# A nanobody against the HigB toxin, edit by edit

The starting design is a 117-residue nanobody with no reliably predicted way of sitting on its target, the RelE-like HigB toxin of a type II HigAB toxin-antitoxin system from Gammaproteobacteria. All structures and binding effects described here are computed and would need experiments to confirm them.

Target sequence: MKVVATHRLAEAKEKFPASKTALDGWFRIMNFTDFPSELALRQSFAEMRNSGNEYWFLVPGTTLLLKAMINFKAQVAMVKDIRPGVL

Starting design: QVQLQESGGGLVQAGGSLRLSCAASGSIIRTLAVGWYRQAPGKQRELVAVIYRGFRDSADSVKGRFTISRDNAKNTVYLQMDSLRPEDTAVYYCNAENVLKLGVFYWGQGTQVTVSS

The predicted pose of the binder on its target:
Amino acid sequence: MKVVATHRLAEAKEKFPASKTALDGWFRIMNFTDFPSELALRQSFAEMRNSGNEYWFLVPGTTLLLKAMINFKAQVAMVKDIRPGVL
Amino acid sequence: QVQLQESGGGLVQAGGSLRLSCAASGSIIRTLAVGWYRQAPGKQRELVAVIYRGFRDSADSVKGRFTISRDNAKNTVYLQMDSLRPEDTAVYYCNAENVLKLGVFYWGQGTQVTVSS
């Protein structure tokens, strides 16, 4: 899948430097793996939920929620927001 | 390396229309993810719309009113803004991103859009 709006990831790494490695990990999995369905995503991300095409990920090992819009047909994940939170 | 030139901003009455342009040089725009962002005074910058290949999406606040498009021959991305409201008043920024490399993105200088009641 291709991750777009990645300036939000860059900003989050500046704002939450302790989460830098975990955010890079989320990007690497998302950007370099094909996910044909929501089921396939859940095999790689234990802590996630969605409403329609909007997805929330608890970034592993952090308190950060990453919100993304995901289009499976286009294989695109757009970063919408990254902030502290709970699922 | 990649340069983005924004144009088309200005003052418009509520209910009016504007078309913003983002012309690219130094790269082929159809290979980039291109987005329009806006920042109102005292607010964080927010994504308005994005285009990448056949994918297009827009923020809920502008859905049905704003349309993003690309003209590959002119190496330009457009934001058509219809039914403008005073809350759409902001500086609008074009952003281009190389989806193959993390942290490789480019910003334009911004264009002011002011919507009067």

Residues are numbered sequentially along each chain, not by an antibody scheme.

## Trial 1: p.Leu100Phe

Per the model, p.Leu100Phe probably leaves affinity for the target about the same. The new ring, in the binder's CDR3 loop, rests against target Lys2, but this contact brings no evident advantage. The starting design remains the running best.

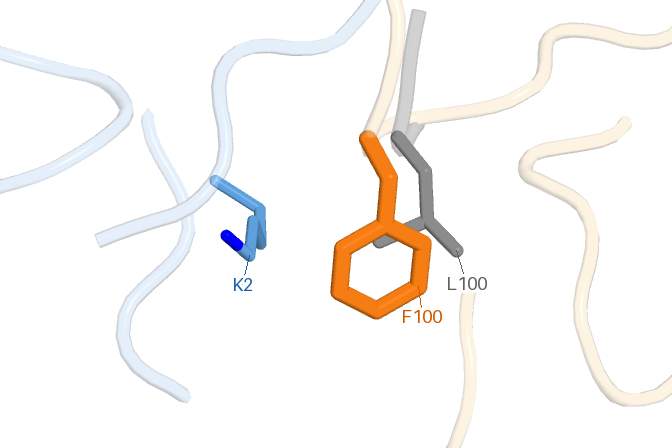
The p.Leu100Phe edit, with the old side chain in gray, the new one in orange and target Lys2 in blue. Dashes in these pictures mark polar contacts in a single prediction; the text follows the consensus of the predictions, so the two can differ.

## Trial 2: p.Phe55Tyr and p.Glu97Met

If you make p.Phe55Tyr and p.Glu97Met in this binder, predicted binding goes down. One edit adds a hydroxyl in CDR2, and the other removes a charge in CDR3. Neither design has a dependable placement, so contacts cannot explain the decline. Both edits are dropped.

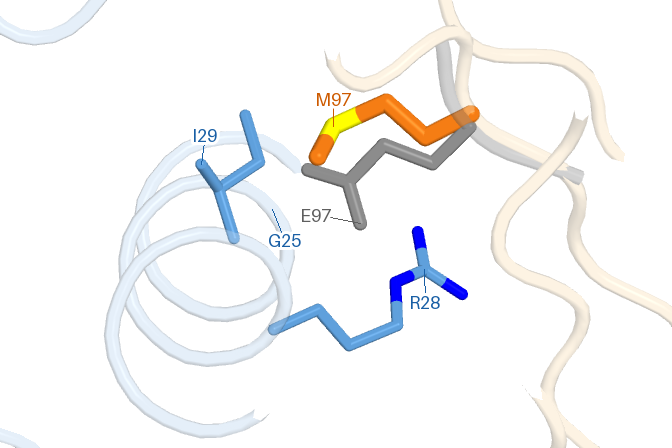
The p.Glu97Met edit near target Gly25, Arg28 and Ile29, with the old binder laid onto the new pose.

## Trial 3: p.Gly103Asp

The p.Gly103Asp variant's affinity is estimated to be far higher than that of the running best. The binder now takes a defined position, with CDR3 Asp103 forming a salt bridge to Lys13 on a target helix. This pairing, which glycine cannot offer, plausibly anchors the loop and outweighs repulsion from nearby target Asp24. The edit is carried forward.

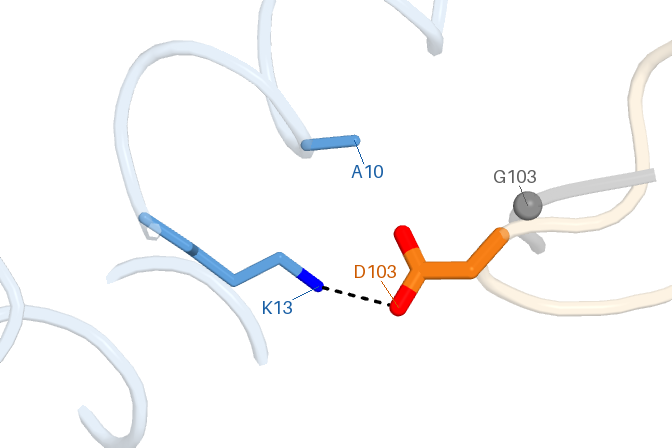
The p.Gly103Asp edit with target Ala10 and Lys13.

## Trial 4: p.Ala33Ile

Against the target, the p.Ala33Ile variant is predicted to perform far worse than the running best. Ala33 in CDR1 lies against Val4 on a target strand, whereas the isoleucine variant finds no settled placement. A side chain that branches next to the backbone may fit poorly here. Alanine stays.

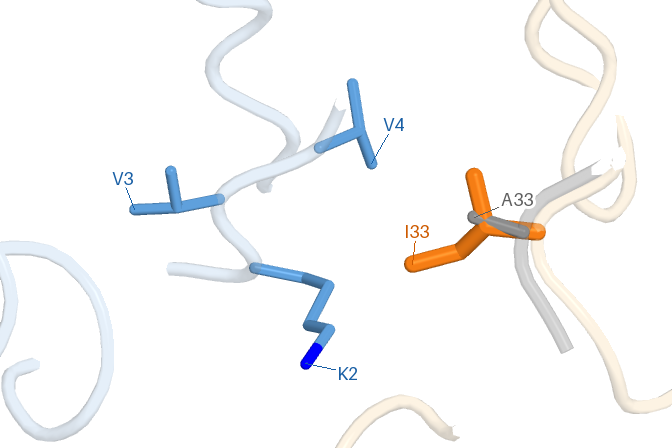
The p.Ala33Ile edit with target Lys2, Val3 and Val4.

## Trial 5: p.Ala33Phe and p.Asp57Thr

It seems that p.Ala33Phe and p.Asp57Thr, placed together in the running best, are unfavorable to modelled binding. Binder Phe33 keeps the contact with target Val4 and adds Ala5, while CDR2 Thr57 only grazes target Met69 and Met78, against which aspartate sits. Binder Glu97 also leaves target Val4, gaining contact with Thr6 and a hydrogen bond to the His7 backbone. Neither edit can be blamed alone, and neither is kept.

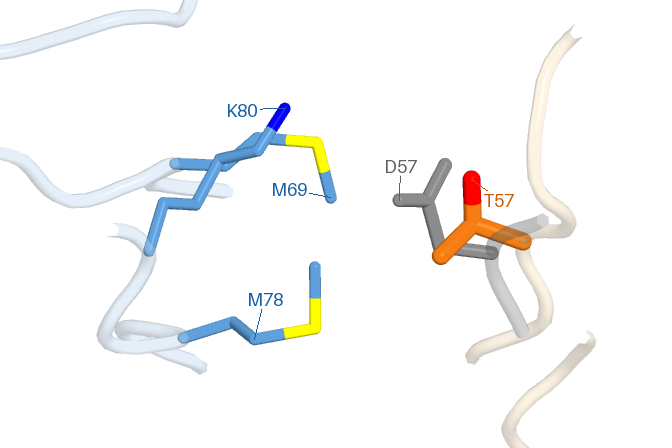
The p.Asp57Thr edit with target Met69, Met78 and Lys80.

## Trial 6: p.Glu97Thr

Per the model, p.Glu97Thr probably lowers affinity greatly. Binder Glu97 lies along target Val4 and Ala5, hydrogen-bonding to the backbone of Ala5 and Thr6 and to the Thr6 side chain. With threonine, the binder's placement becomes uncertain, perhaps because the shorter side chain cannot reach these partners. Glutamate is retained.

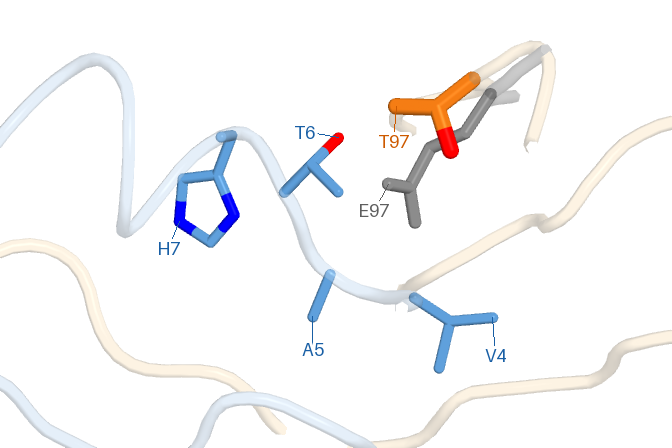
The p.Glu97Thr edit with target Val4, Ala5, Thr6 and His7.

## Trial 7: p.Asn95Arg

If you make p.Asn95Arg, computed binding falls steeply. CDR3 Asn95 has no consistent target contact, while arginine hydrogen-bonds to target Thr6 and leans on His7. However, binder Phe55 loses target Met69, and binder Phe105 loses target His7 and Ala10. Accommodating arginine appears to cost more than its contacts return, and the edit is dropped.

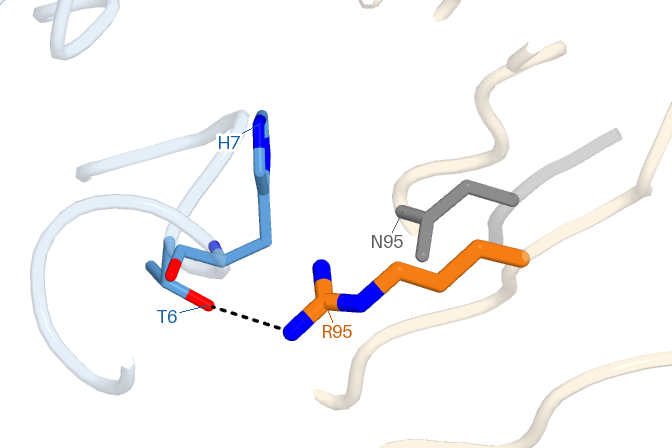
The p.Asn95Arg edit with target Thr6 and His7.

## Trial 8: p.Phe105Lys

The p.Phe105Lys variant's affinity is estimated to be far lower than that of the running best. CDR3 Phe105 covers His7 and Ala10 on a target helix, and with lysine no reliable arrangement emerges. A flexible, charged chain is probably a poor substitute for a flat, nonpolar ring here. Phenylalanine stays.

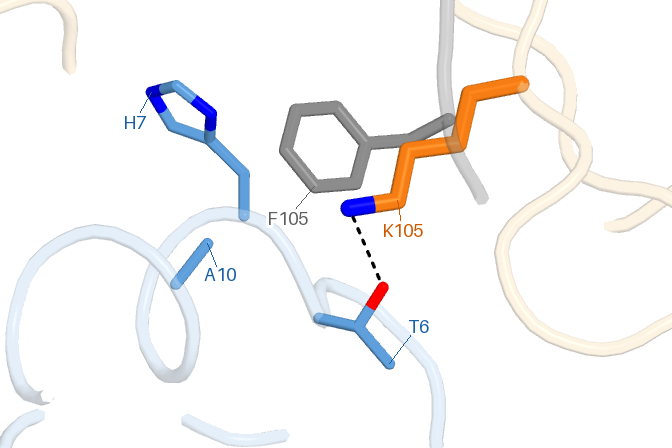
The p.Phe105Lys edit with target Thr6, His7 and Ala10.

## Trial 9: p.Asp57Ile

Against the target, the p.Asp57Ile variant is expected to perform far worse than the running best. Binder Asp57 rests on target Met69 and Met78. Methionines might seem natural partners for isoleucine, yet the binder loses its defined position. The contacts do not explain why, and the edit is discarded.

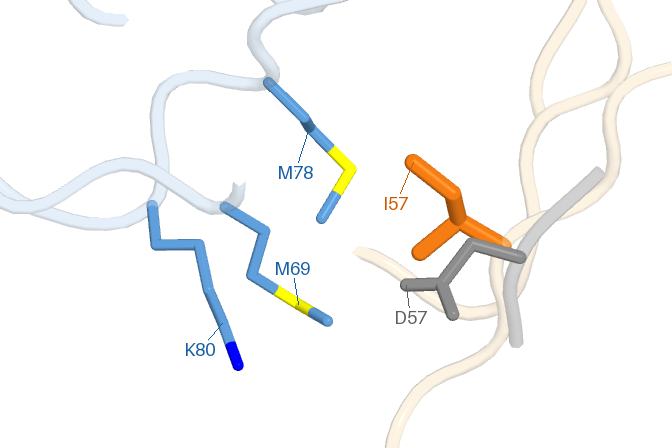
The p.Asp57Ile edit with target Met69, Met78 and Lys80.

## Trial 10: p.Phe105Tyr

It seems that p.Phe105Tyr, when placed in the running best, is unfavorable to predicted binding. The ring still meets target His7 and Ala10, and binder Glu97 gains packing against target Thr6. These contacts show no obvious fault, though the added hydroxyl may be costly to take out of water. Phenylalanine is kept.

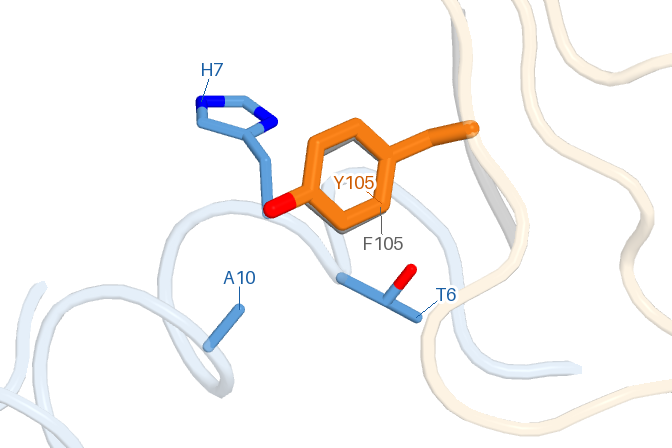
The p.Phe105Tyr edit with target Thr6, His7 and Ala10.

## Trial 11: p.Asp57Val

Per the model, p.Asp57Val probably does little to affinity. Valine meets target Met69 and Met78 as aspartate does, while binder framework Tyr37 loses its hydrogen bond to target His7. The charge at position 57 thus appears dispensable, but the running best is unchanged.

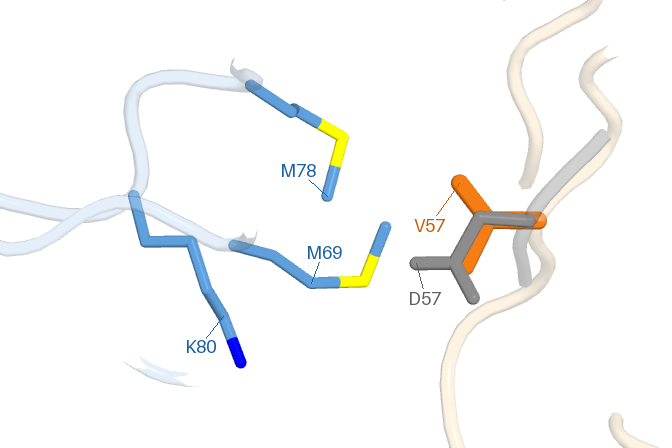
The p.Asp57Val edit with target Met69, Met78 and Lys80.

## Trial 12: p.Leu100Glu

If you make p.Leu100Glu, predicted binding goes up. Binder Leu100 only brushes target Lys2 and Phe32, whereas glutamate forms a salt bridge with Lys2. Charge pairing seems to use this lysine better than phenylalanine does in trial 1, although that trial has a different background. The edit joins p.Gly103Asp in the running best.

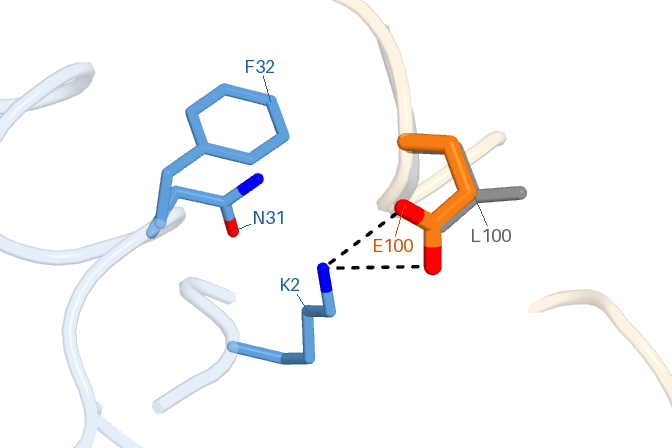
The p.Leu100Glu edit with target Lys2, Asn31 and Phe32.

## Trial 13: p.Ala33Ile

With binder Glu100 now present, the p.Ala33Ile variant's affinity is estimated to be far below that of the running best. Replacing the methyl group that touches target Val4 again leaves the complex poorly defined. The added salt bridge apparently cannot compensate, and alanine stays.

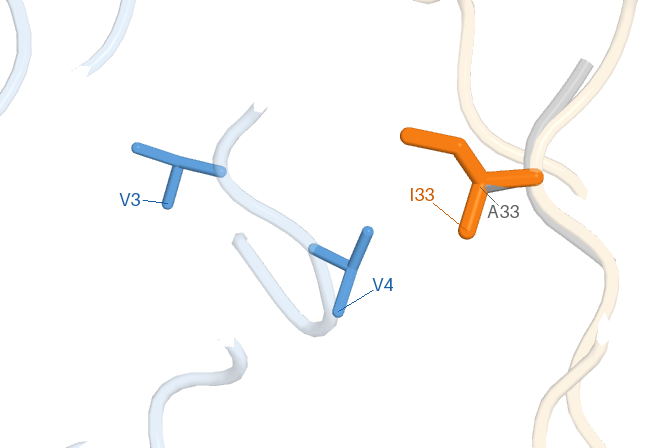
The p.Ala33Ile edit with target Val3 and Val4.

## Trial 14: p.Arg30Lys

Against the target, the p.Arg30Lys variant is predicted to perform on par with the running best. Neither side chain at this CDR1 position engages the target consistently, and both are positive, which likely accounts for the indifference. Arginine is retained.

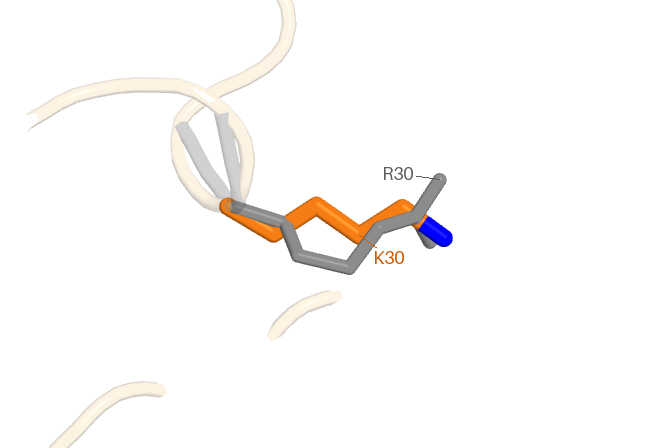
The p.Arg30Lys edit, with no target residue near enough to be drawn.

## Trial 15: p.Asp103Val

It seems that p.Asp103Val is strongly unfavorable to modelled binding. Valine cannot form the salt bridge with target Lys13, and the binder's position becomes uncertain, as it is with glycine. Any relief from the like charge of target Asp24 appears to matter much less than that bridge. Aspartate stays.

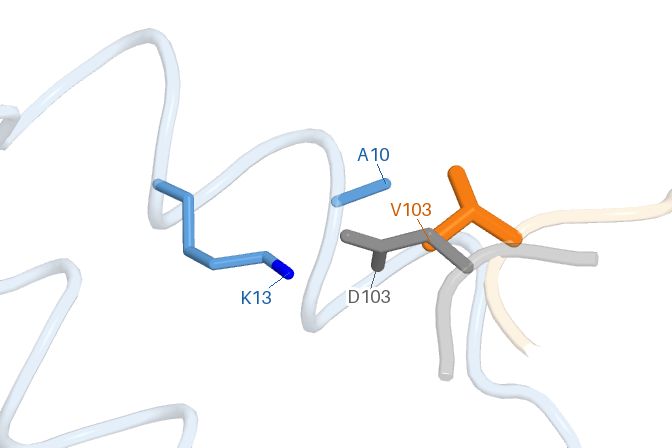
The p.Asp103Val edit with target Ala10 and Lys13.

## Trial 16: p.Tyr52Asp

Per the model, p.Tyr52Asp probably lowers affinity sharply. CDR2 Tyr52 spreads over Lys2, Val4 and Val76 on the target's strands, while the aspartate variant cannot be placed reliably. Despite the nearby lysine, a small carboxylate presumably cannot replace a ring covering two valines. The edit is dropped.

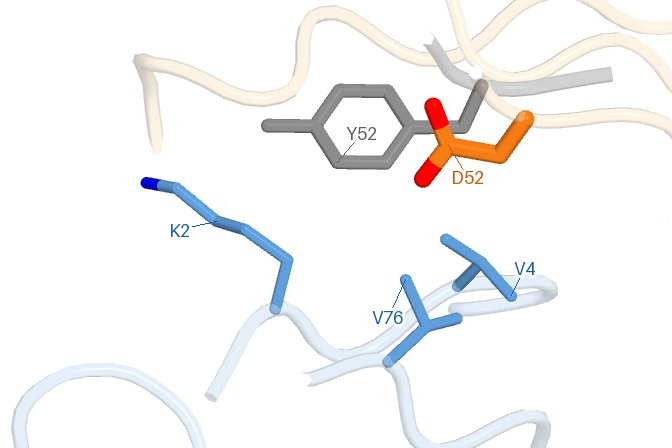
The p.Tyr52Asp edit with target Lys2, Val4 and Val76.

## Trial 17: p.Asp57Phe and p.Ser58Tyr

If you make p.Asp57Phe and p.Ser58Tyr together, computed binding goes up. Binder Phe57 contacts target Met78, as Asp57 does in the running best, and CDR2 position 58 has no lasting target contact before or after. An aromatic ring may suit methionine better, but no variant isolates either edit. Both are carried forward.

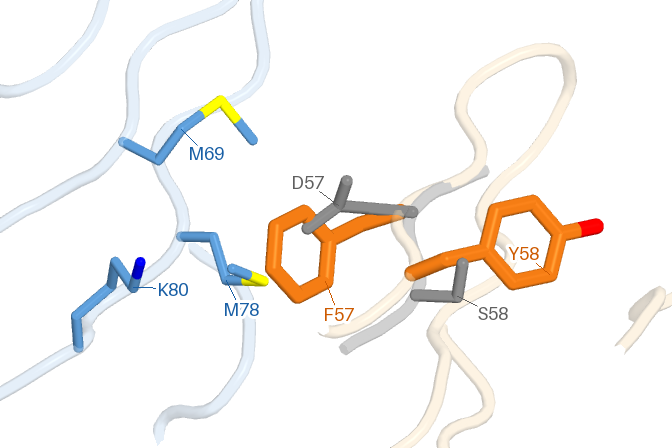
The p.Asp57Phe and p.Ser58Tyr edits with target Met69, Met78 and Lys80.

## The design with p.Asp57Phe, p.Ser58Tyr, p.Leu100Glu and p.Gly103Asp

The overall best design carries these four edits. It is predicted to bind far better than the start, through a confidently modelled interface.

Final design: QVQLQESGGGLVQAGGSLRLSCAASGSIIRTLAVGWYRQAPGKQRELVAVIYRGFRFYADSVKGRFTISRDNAKNTVYLQMDSLRPEDTAVYYCNAENVEKLDVFYWGQGTQVTVSS

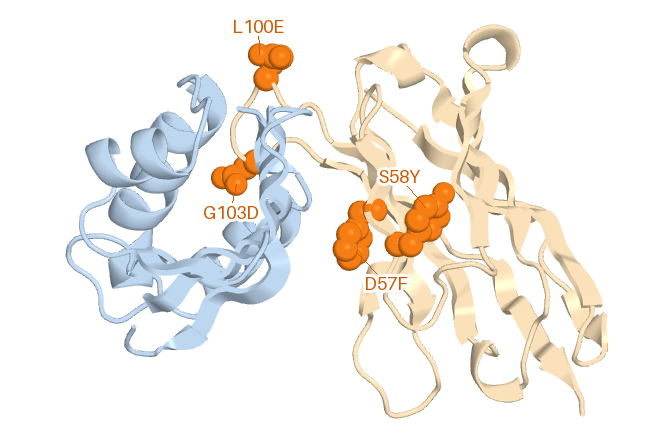
The whole final complex, with the target pale blue, the binder pale orange and side chains that differ from the start as orange spheres.

## What this target wants from a binder

The predictions favor acidic CDR3 residues with specific partners: Asp103 for target Lys13, Glu100 for target Lys2, and Glu97 for hydrogen bonds to target Ala5 and Thr6.

On the target's strands, they favor a small binder Ala33 against Val4 and aromatic side chains in CDR2. Binder Tyr52 covers target Lys2, Val4 and Val76, and binder Phe55 meets target Met69, Asn71, Ala74 and Val76. Binder Phe57, on target Met78, is supported only in combination with Tyr58. On the helical side, binder Phe105 covers target His7 and Ala10, with framework Tyr37 and Trp107 also meeting that histidine.

The predictions argue against isoleucine at binder positions 33 and 57, aspartate at 52, arginine at 95, threonine at 97, valine at 103, and lysine or even tyrosine at 105. More broadly, they favor new contacts that leave the existing packing and charge pairs intact.